Residue swaps in a nanobody against a DUF6894 family protein

The target is a DUF6894 family protein from an unclassified Bradyrhizobium, or possibly one domain of it.

Target sequence: MARYFFHSKNGKVTLDEEGLELADIDAVREEAYFFGRETVWATPVSEFWAGESQSVWVTDGPNATGETILRLELSATSSP

Starting nanobody, numbered sequentially along the chain: EVQLVESGGGLVQAGGSLRLSCVASGITIHLHLMAWYRQPPGNERDWVATILRGQTDYADSVKGRFTVSRDNAKNTLYLQMNSLEPEDTATYYCWDMRTDIWGQGTLVTVSS

Backbone model:
Amino acid sequence: MARYFFHSKNGKVTLDEEGLELADIDAVREEAYFFGRETVWATPVSEFWAGESQSVWVTDGPNATGETILRLELSATSSP
Amino acid sequence: EVQLVESGGGLVQAGGSLRLSCVASGITIHLHLMAWYRQPPGNERDWVATILRGQTDYADSVKGRFTVSRDNAKNTLYLQMNSLEPEDTATYYCWDMRTDIWGQGTLVTVSS
Repeated sequence: MARYFFHSKNGKVTLDEEGLELADIDAVREEAYFFGRETVWATPVSEFWAGESQSVWVTDGPNATGETILRLELSATSSP
Repeated sequence: EVQLVESGGGLVQAGGSLRLSCVASGITIHLHLMAWYRQPPGNERDWVATILRGQTDYADSVKGRFTVSRDNAKNTLYLQMNSLEPEDTATYYCWDMRTDIWGQGTLVTVSS
């Protein structure tokens, strides 16, 4: 069990001060997946296609301090 | 077992205020996308507000009057309703996207 901190950028950066106690890296990956999915769902469609990447990243210290454990990035491109 | 329990509904005069609570158990709501919905009598359930951490969004009909927030220490979601109108009369539900669990609802009646 360790405490991990989940941060997001979807036009605006939101840092995690409180964190969540998780058992292992598989639990961290699962939480990041769901949190990332919900972050995308919360993004207006017009902003999603505006070309800015969206990301979720996890650190072992609050407010994005410490070591980065993982990062999810989602980018969308379309022609023309 | 995941449960969401709403409270704080009641009868209030137009122009008044109420604060609704949604206490969660079986989950830690910290990273969850959660929302308030309402169902006016005889009508479909309508979206009211969404919160994901510090990010909030509101239906146009409630913008500037309602505020969604949460207290992670109490694992509780709130809806502060100000300048209430008779059209706000409905049963209010909280919803957790990740589990797709709904609360039982709390009735708000706004008298003219």

Every structure and binding effect described here is predicted by computer, and none is measured in a laboratory.

The first mutant changes the binder's leucine 31 to methionine. In the starting design, our initial reference, this CDR1 leucine rests against the target's Phe6, Glu31 and Phe35. Predicted affinity falls. Methionine keeps both phenylalanines but loses Glu31, and the binder's Thr28 leaves the target's Leu20. A branched leucine probably fills this space better than a longer, more flexible chain.

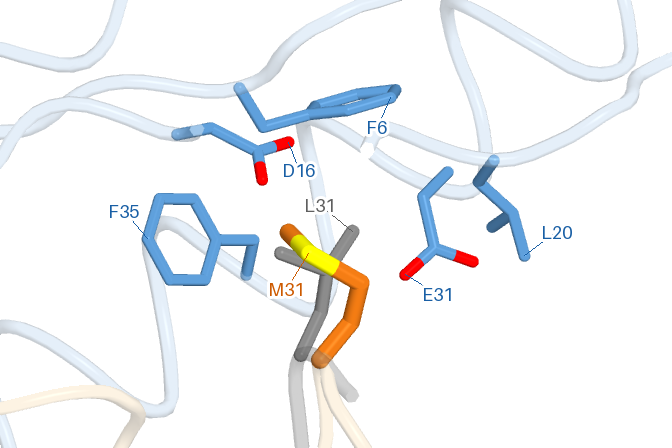
Leucine 31 (gray) to methionine (orange), with the target's Phe6, Leu20, Glu31 and Phe35 in blue. Throughout, dashed lines are the polar contacts of just the one model drawn; the text counts only contacts that most of the models share.

Next comes glycine 54 to glutamate in CDR2, where the glycine only grazes the target's Thr14. This mutant is predicted to bind better and becomes the reference. The glutamate makes no lasting contact with the target, so direct contacts do not explain the gain.

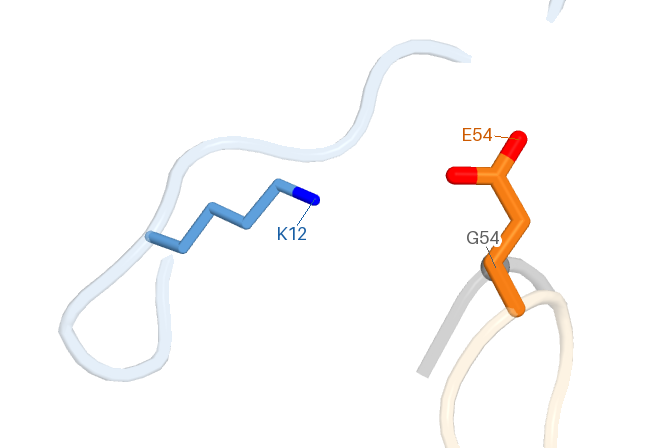
Glycine 54 to glutamate, shown with the target's Lys12.

In CDR1, the binder's Leu33 lies against the target's helical residues Glu38, Trp41 and Ala42, and has a backbone hydrogen bond with Glu38. Swapping leucine 33 to tryptophan is expected to reduce affinity. Tryptophan keeps those contacts, but the binder's Leu52 loses the target's Glu38, and its Gln55 loses a hydrogen bond to the Ala42 backbone. The bulky ring may be nudging CDR2 away from the helix.

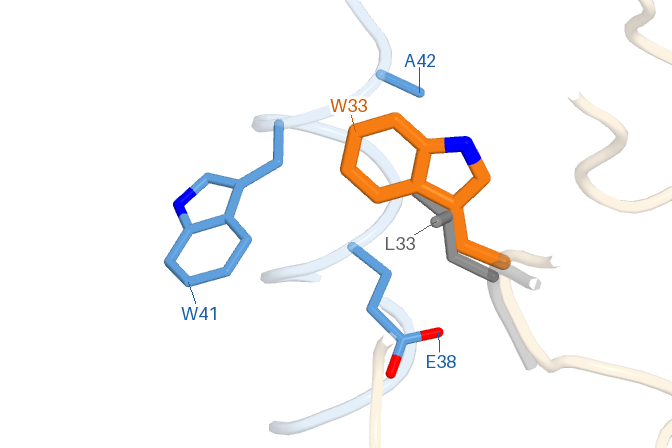
Leucine 33 to tryptophan, with the target's Glu38, Trp41 and Ala42.

The following mutant takes arginine 98 to tyrosine in CDR3. The arginine forms salt bridges with the target's Glu31 and Glu38 and leans on Phe34 and Glu38. Predicted affinity falls sharply, and the binder can no longer be placed reliably on the target. Tyrosine offers a ring but no positive charge, which suggests that pairing with the glutamates anchors the complex.

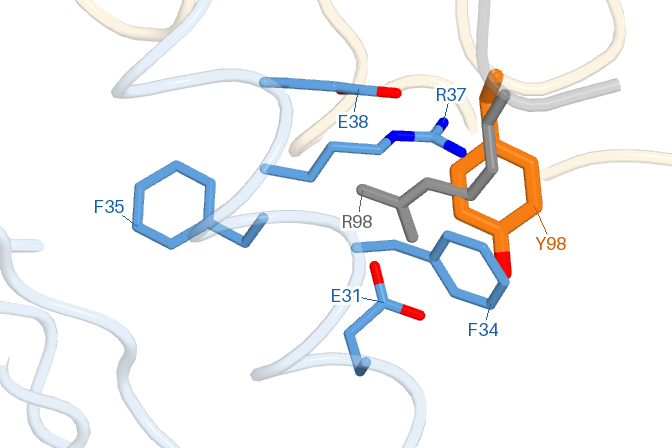
Arginine 98 to tyrosine, with the target's Glu31, Phe34 and Glu38.

Two swaps now come together: threonine 28 to serine, at a CDR1 contact with the target's Leu20, and arginine 98 to asparagine, at the salt bridges. The pair is predicted to bind much worse, and no dependable binding arrangement emerges. Short, neutral asparagine cannot replace those bridges. That is the likely cause, although the serine's share is not separated.

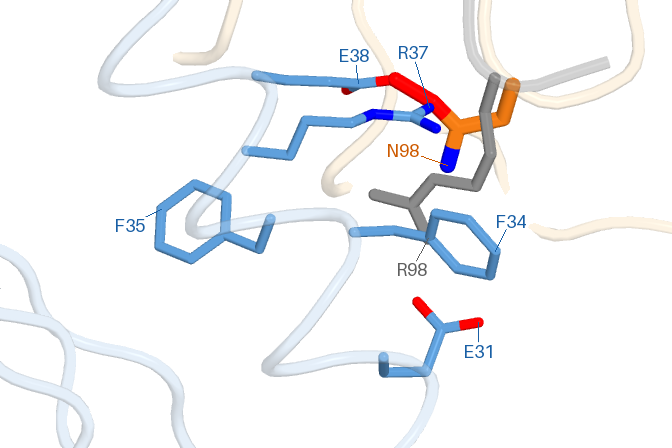
Arginine 98 to asparagine, with the target's Glu31, Phe34 and Glu38.

The binder's Met97, in CDR3, sits against the target's Glu38 and Trp41. With methionine 97 to phenylalanine, predicted affinity is about the same, and the reference stays. The ring touches the same residues, so this spot seems to accept either hydrophobic shape.

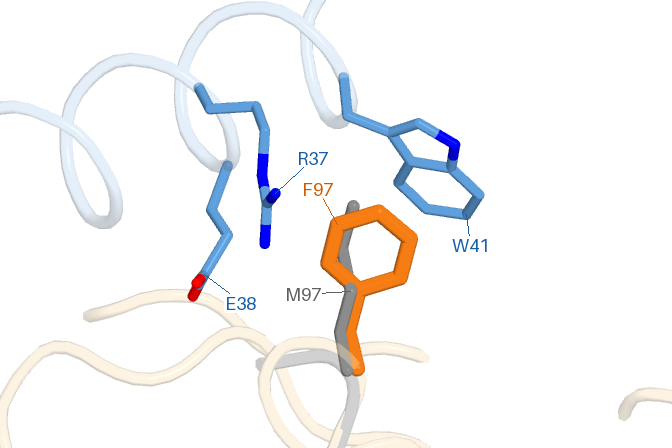
Methionine 97 to phenylalanine, with the target's Arg37, Glu38 and Trp41.

Another mutant combines histidine 32 to lysine in CDR1, threonine 56 to isoleucine in CDR2 and threonine 99 to arginine in CDR3. The histidine brushes the target's Glu38, while neither threonine holds a contact. The combination is expected to reduce affinity. Lys32 gains a salt bridge to the target's Glu31, and the other new side chains stay unengaged. CDR1 also rearranges: His30 and Leu31 pick up the target's Leu20, but Thr28 loses it, Leu31 loses Glu31 and Leu33 loses Ala42. The disturbed fit may outweigh the new bridge, though no single swap can be blamed.

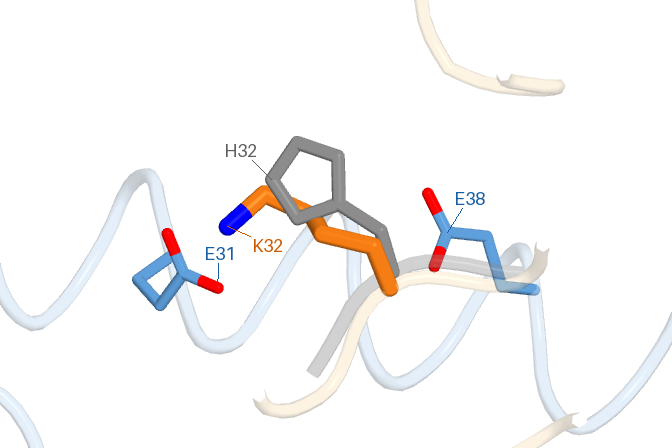
Histidine 32 to lysine, with the target's Glu31 and Glu38.

Leucine 33 to phenylalanine is then paired with methionine 97 to arginine. Both original residues touch the target's Glu38 and Trp41, and the leucine also reaches Ala42. This mutant is predicted to bind worse. Arg97 adds a salt bridge to Glu38, but Phe33 loses Trp41 and the backbone hydrogen bond. The binder's Leu52, Gln55 and Arg98 also give up contacts along the helix. Crowding around Glu38 is a plausible reason, in keeping with the earlier tryptophan at 33.

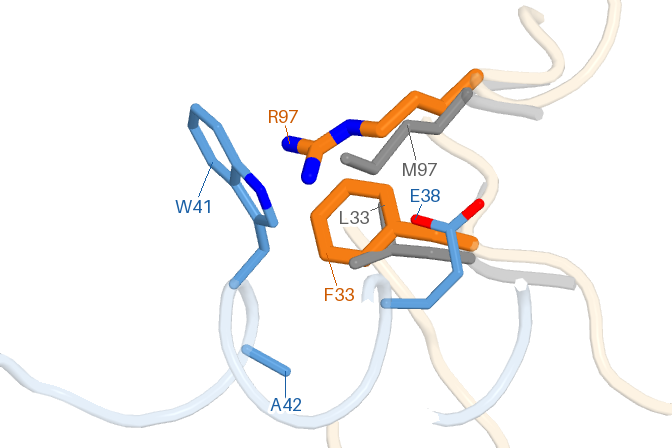
Leucine 33 to phenylalanine and methionine 97 to arginine, with the target's Glu38, Trp41 and Ala42.

Aspartate 57 to asparagine removes a charge from a CDR2 position that has no persistent contact with the target. Predicted affinity is essentially unchanged, so the swap is not kept. Asparagine just skims the target's Ala42, presumably too lightly to matter.

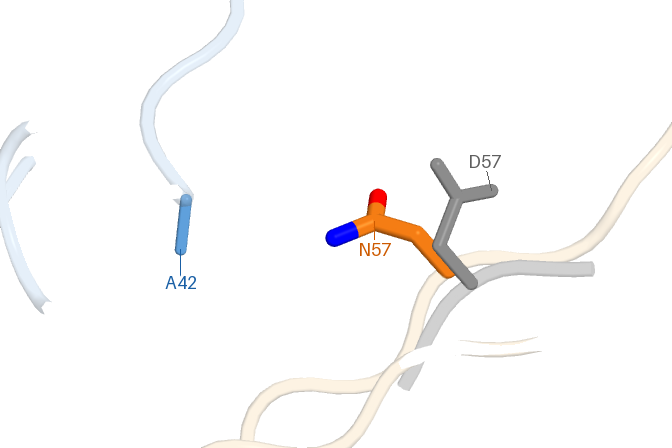
Aspartate 57 to asparagine, with the target's Ala42.

In CDR1, the binder's His30 hydrogen-bonds to Asp16 and lies against Glu18, both in a target loop. Histidine 30 to tyrosine leaves predicted affinity about level, and the reference stands. Tyrosine keeps a hydrogen bond to Asp16 and spreads across Asp16, Glu18 and Gly19. Either polar ring appears adequate here.

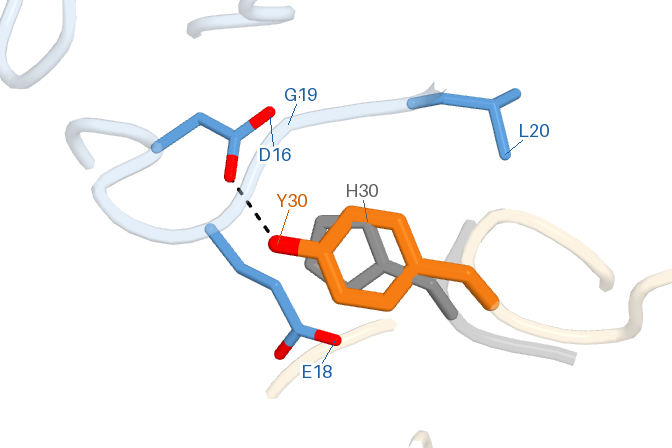
Histidine 30 to tyrosine, with the target's Asp16, Glu18 and Gly19.

The next mutant carries leucine 31 to alanine, leucine 33 to glutamine and, in CDR2, threonine 50 to isoleucine. Leu31 touches the target's Phe6, Glu31 and Phe35, Leu33 touches Glu38, Trp41 and Ala42, and Thr50 only just reaches Trp41. Predicted affinity falls steeply, and the binder's position becomes uncertain. Shrinking one leucine and making the other polar probably strips away important hydrophobic contact, but the three effects cannot be untangled.

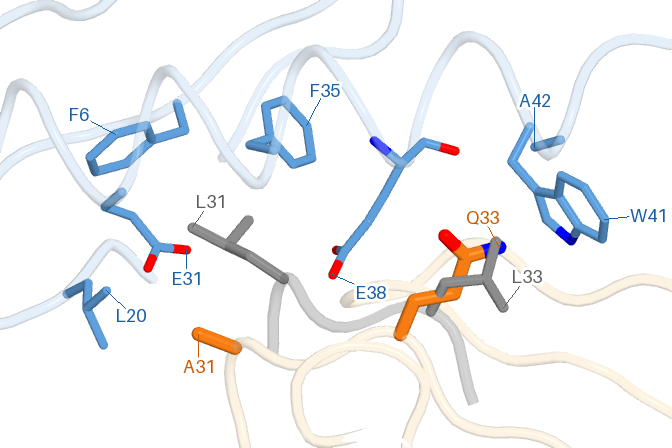
Leucine 31 to alanine and leucine 33 to glutamine, with the target's Phe6, Phe35, Glu38 and Trp41.

Now arginine 53 to methionine accompanies threonine 99 to serine. The CDR2 arginine hydrogen-bonds to the backbone of the target's Phe6 and Leu15 and rests on Asp16 and Phe35, while the threonine has no regular partner. These swaps are expected to enhance affinity, and both enter the reference. Met53 lies against the target's Thr14, Asp16 and Phe35, Ser99 stays free, and the binder's Gln55 loses its bond to Ala42. A nonpolar chain beside Phe35 may be worth more than hydrogen bonds that require partly burying a charge, although methionine is not tested alone.

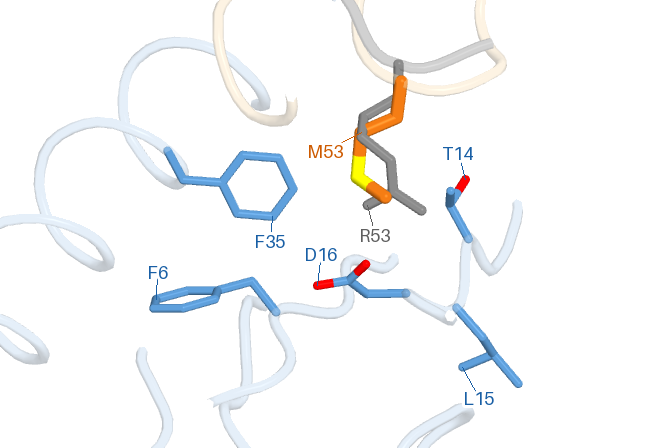
Arginine 53 to methionine, with the target's Phe6, Thr14, Leu15, Asp16 and Phe35.

Threonine 28 to serine, leucine 31 to isoleucine and arginine 98 to lysine follow as a set. The old residues hold, in turn, the target's Leu20, the patch around Phe6 and Phe35, and the bridged Glu31 and Glu38. The mutant is predicted to bind far worse. Ser28 hardly reaches Leu20, Ile31 trades the target's Glu31 for Leu20, and the binder's His32 gains a hydrogen bond to Glu31. Lys98 bridges the target's Glu30 and Glu31 and still touches Phe34, but has only a backbone hydrogen bond with Glu38. Arginine's broad charged end may span Glu31 and Glu38 in a way lysine cannot, though the CDR1 swaps could also contribute.

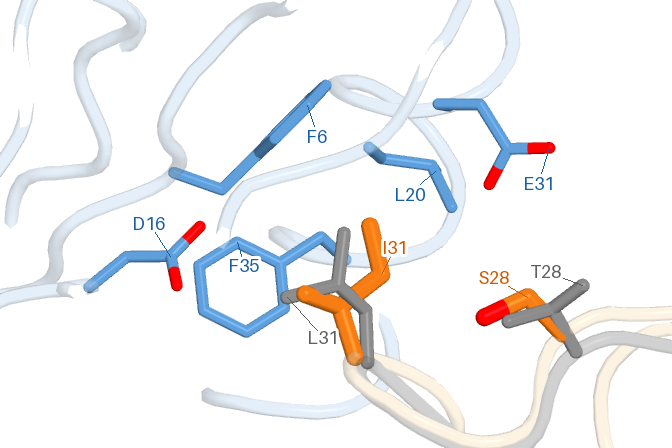
Leucine 31 to isoleucine and threonine 28 to serine, with the target's Phe6, Leu20, Glu31 and Phe35.

A further mutant joins histidine 30 to phenylalanine, leucine 31 to glutamine and arginine 98 to glycine. These positions supply the hydrogen bond to the target's Asp16, the contact with Phe6 and Phe35, and the salt bridges to Glu31 and Glu38. Predicted affinity falls heavily, with no trustworthy model of the complex. Each swap removes the chemistry its position was using, and losing the arginine may well be enough by itself.

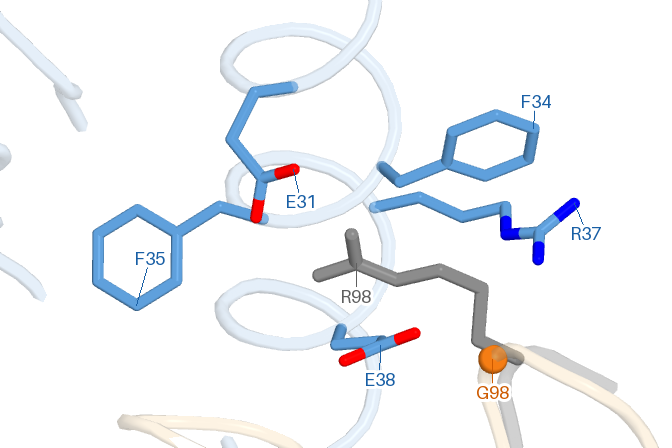
Arginine 98 to glycine, laid onto the earlier design's pose, with the target's Glu31, Phe34 and Glu38.

Aspartate 57 to asparagine returns on the updated reference, where the aspartate still has no firm partner. The mutant is predicted to bind about as well and is set aside. Asparagine again grazes the target's Ala42, and the binder's Leu31 adds a contact with Leu20. The charge at 57 seems to matter little.

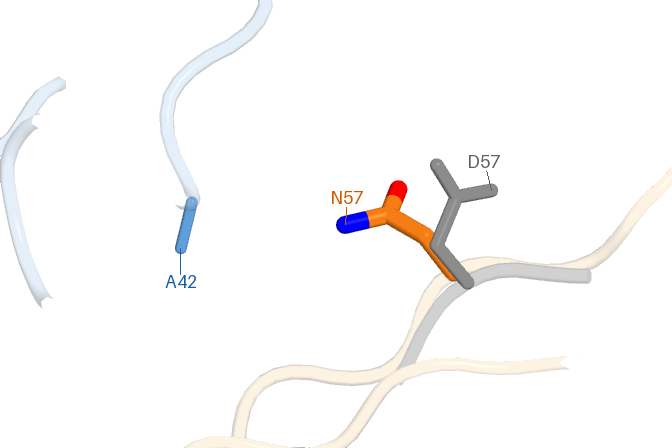
Aspartate 57 to asparagine in the updated reference, with the target's Ala42.

Next are threonine 28 to asparagine, leucine 52 to isoleucine and serine 99 to lysine. Thr28 touches the target's Leu20, Leu52 in CDR2 touches Phe35 and Thr39, and Ser99 has no stable contact. Predicted affinity rises, making this mutant the reference. Asn28 keeps Leu20, Ile52 keeps Phe35 while exchanging Thr39 for Glu38, and Lys99 stays unengaged. The contacts offer no clear explanation, though added positive charge might suit this acidic target from a distance.

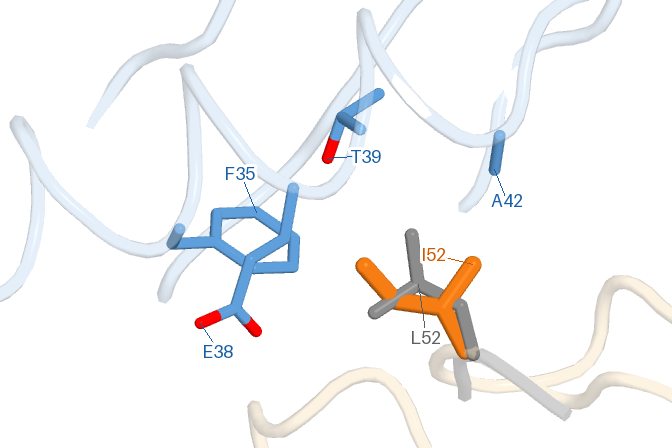
Leucine 52 to isoleucine, with the target's Phe35, Glu38, Thr39 and Ala42.

Isoleucine 52 to leucine reverses one of those swaps, at the contact with the target's Phe35 and Glu38. Predicted affinity holds about steady, so isoleucine stays. Leucine returns to Phe35 and Thr39. Since either shape serves, the preceding gain probably comes from Asn28, Lys99 or both.

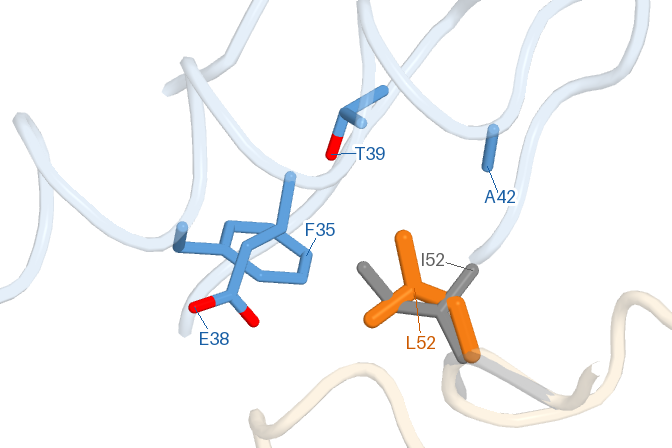
Isoleucine 52 to leucine, with the target's Phe35, Glu38, Thr39 and Ala42.

Leucine 33 to valine is combined with methionine 53 to glutamine. The leucine covers the target's Glu38, Trp41 and Ala42, and the methionine covers Thr14, Asp16 and Phe35. The pair is expected to reduce affinity greatly. Val33 holds Glu38 but falls short of Trp41 and Ala42. Gln53 loses Asp16 while hydrogen-bonding to the target's Ser8 and Phe6 backbone. The binder's Ile52 also loses Glu38, and Gln55 its bond to Asn10. The new polar bonds apparently cannot repay the lost contact, though either swap could dominate.

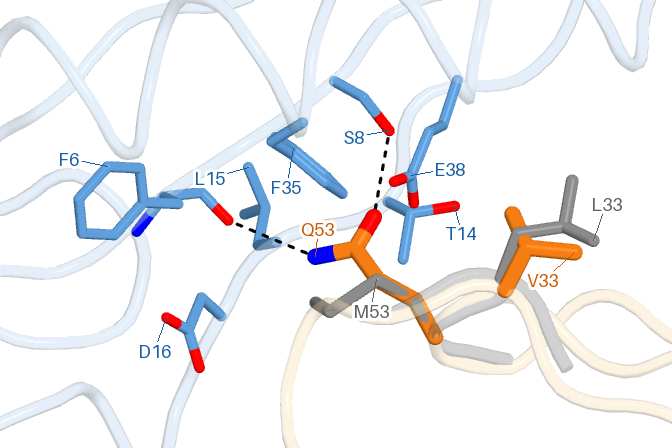
Methionine 53 to glutamine and leucine 33 to valine, with the target's Phe6, Ser8, Phe35 and Glu38.

The best design overall is the reference carrying Asn28, Ile52, Met53, Glu54 and Lys99. It is predicted to bind far better than the starting nanobody, and its interface is modelled with confidence.

Final sequence: EVQLVESGGGLVQAGGSLRLSCVASGINIHLHLMAWYRQPPGNERDWVATIIMEQTDYADSVKGRFTVSRDNAKNTLYLQMNSLEPEDTATYYCWDMRKDIWGQGTLVTVSS

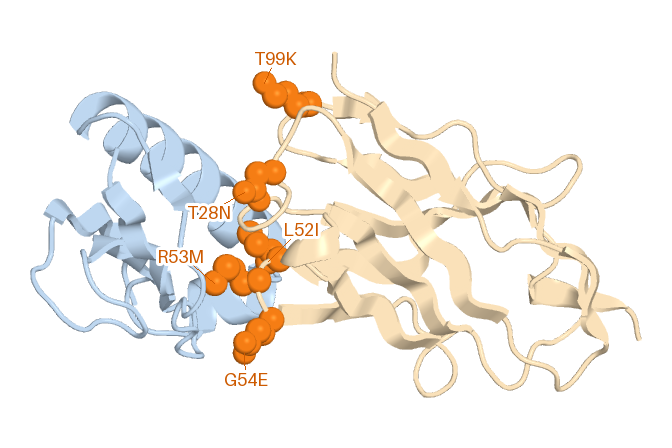
The whole final complex, with the target pale blue, the binder pale orange and side chains that differ from the start as orange spheres.

For this target, the predictions favor arginine at binder position 98, bridging the target's Glu31 and Glu38 beside Phe34. Every mutant lacking it is predicted to bind far worse. They also favor leucine at 31, against the target's Phe6 and Phe35, and leucine at 33, against Glu38, Trp41 and Ala42. Around this core, position 52 takes leucine or isoleucine, 97 takes methionine or phenylalanine, and 53 appears best served by methionine beside Phe35.

At the edge, the predicted interface uses polar partners for the target's loops: histidine or tyrosine at 30 for Asp16, Gln55 for Asn10 and Thr14, and the framework's Asn72 for Glu18. The binder's Asn28, against the target's Leu20, and its Glu54 and Lys99 are worth retaining, although their roles remain unclear.

The predictions argue against replacing Arg98 or Leu31, and against making position 33 bulkier, smaller or polar, though several of those swaps are seen only in combination. They also caution against adding a salt bridge or hydrogen bond at the expense of the close fit along the target's helix.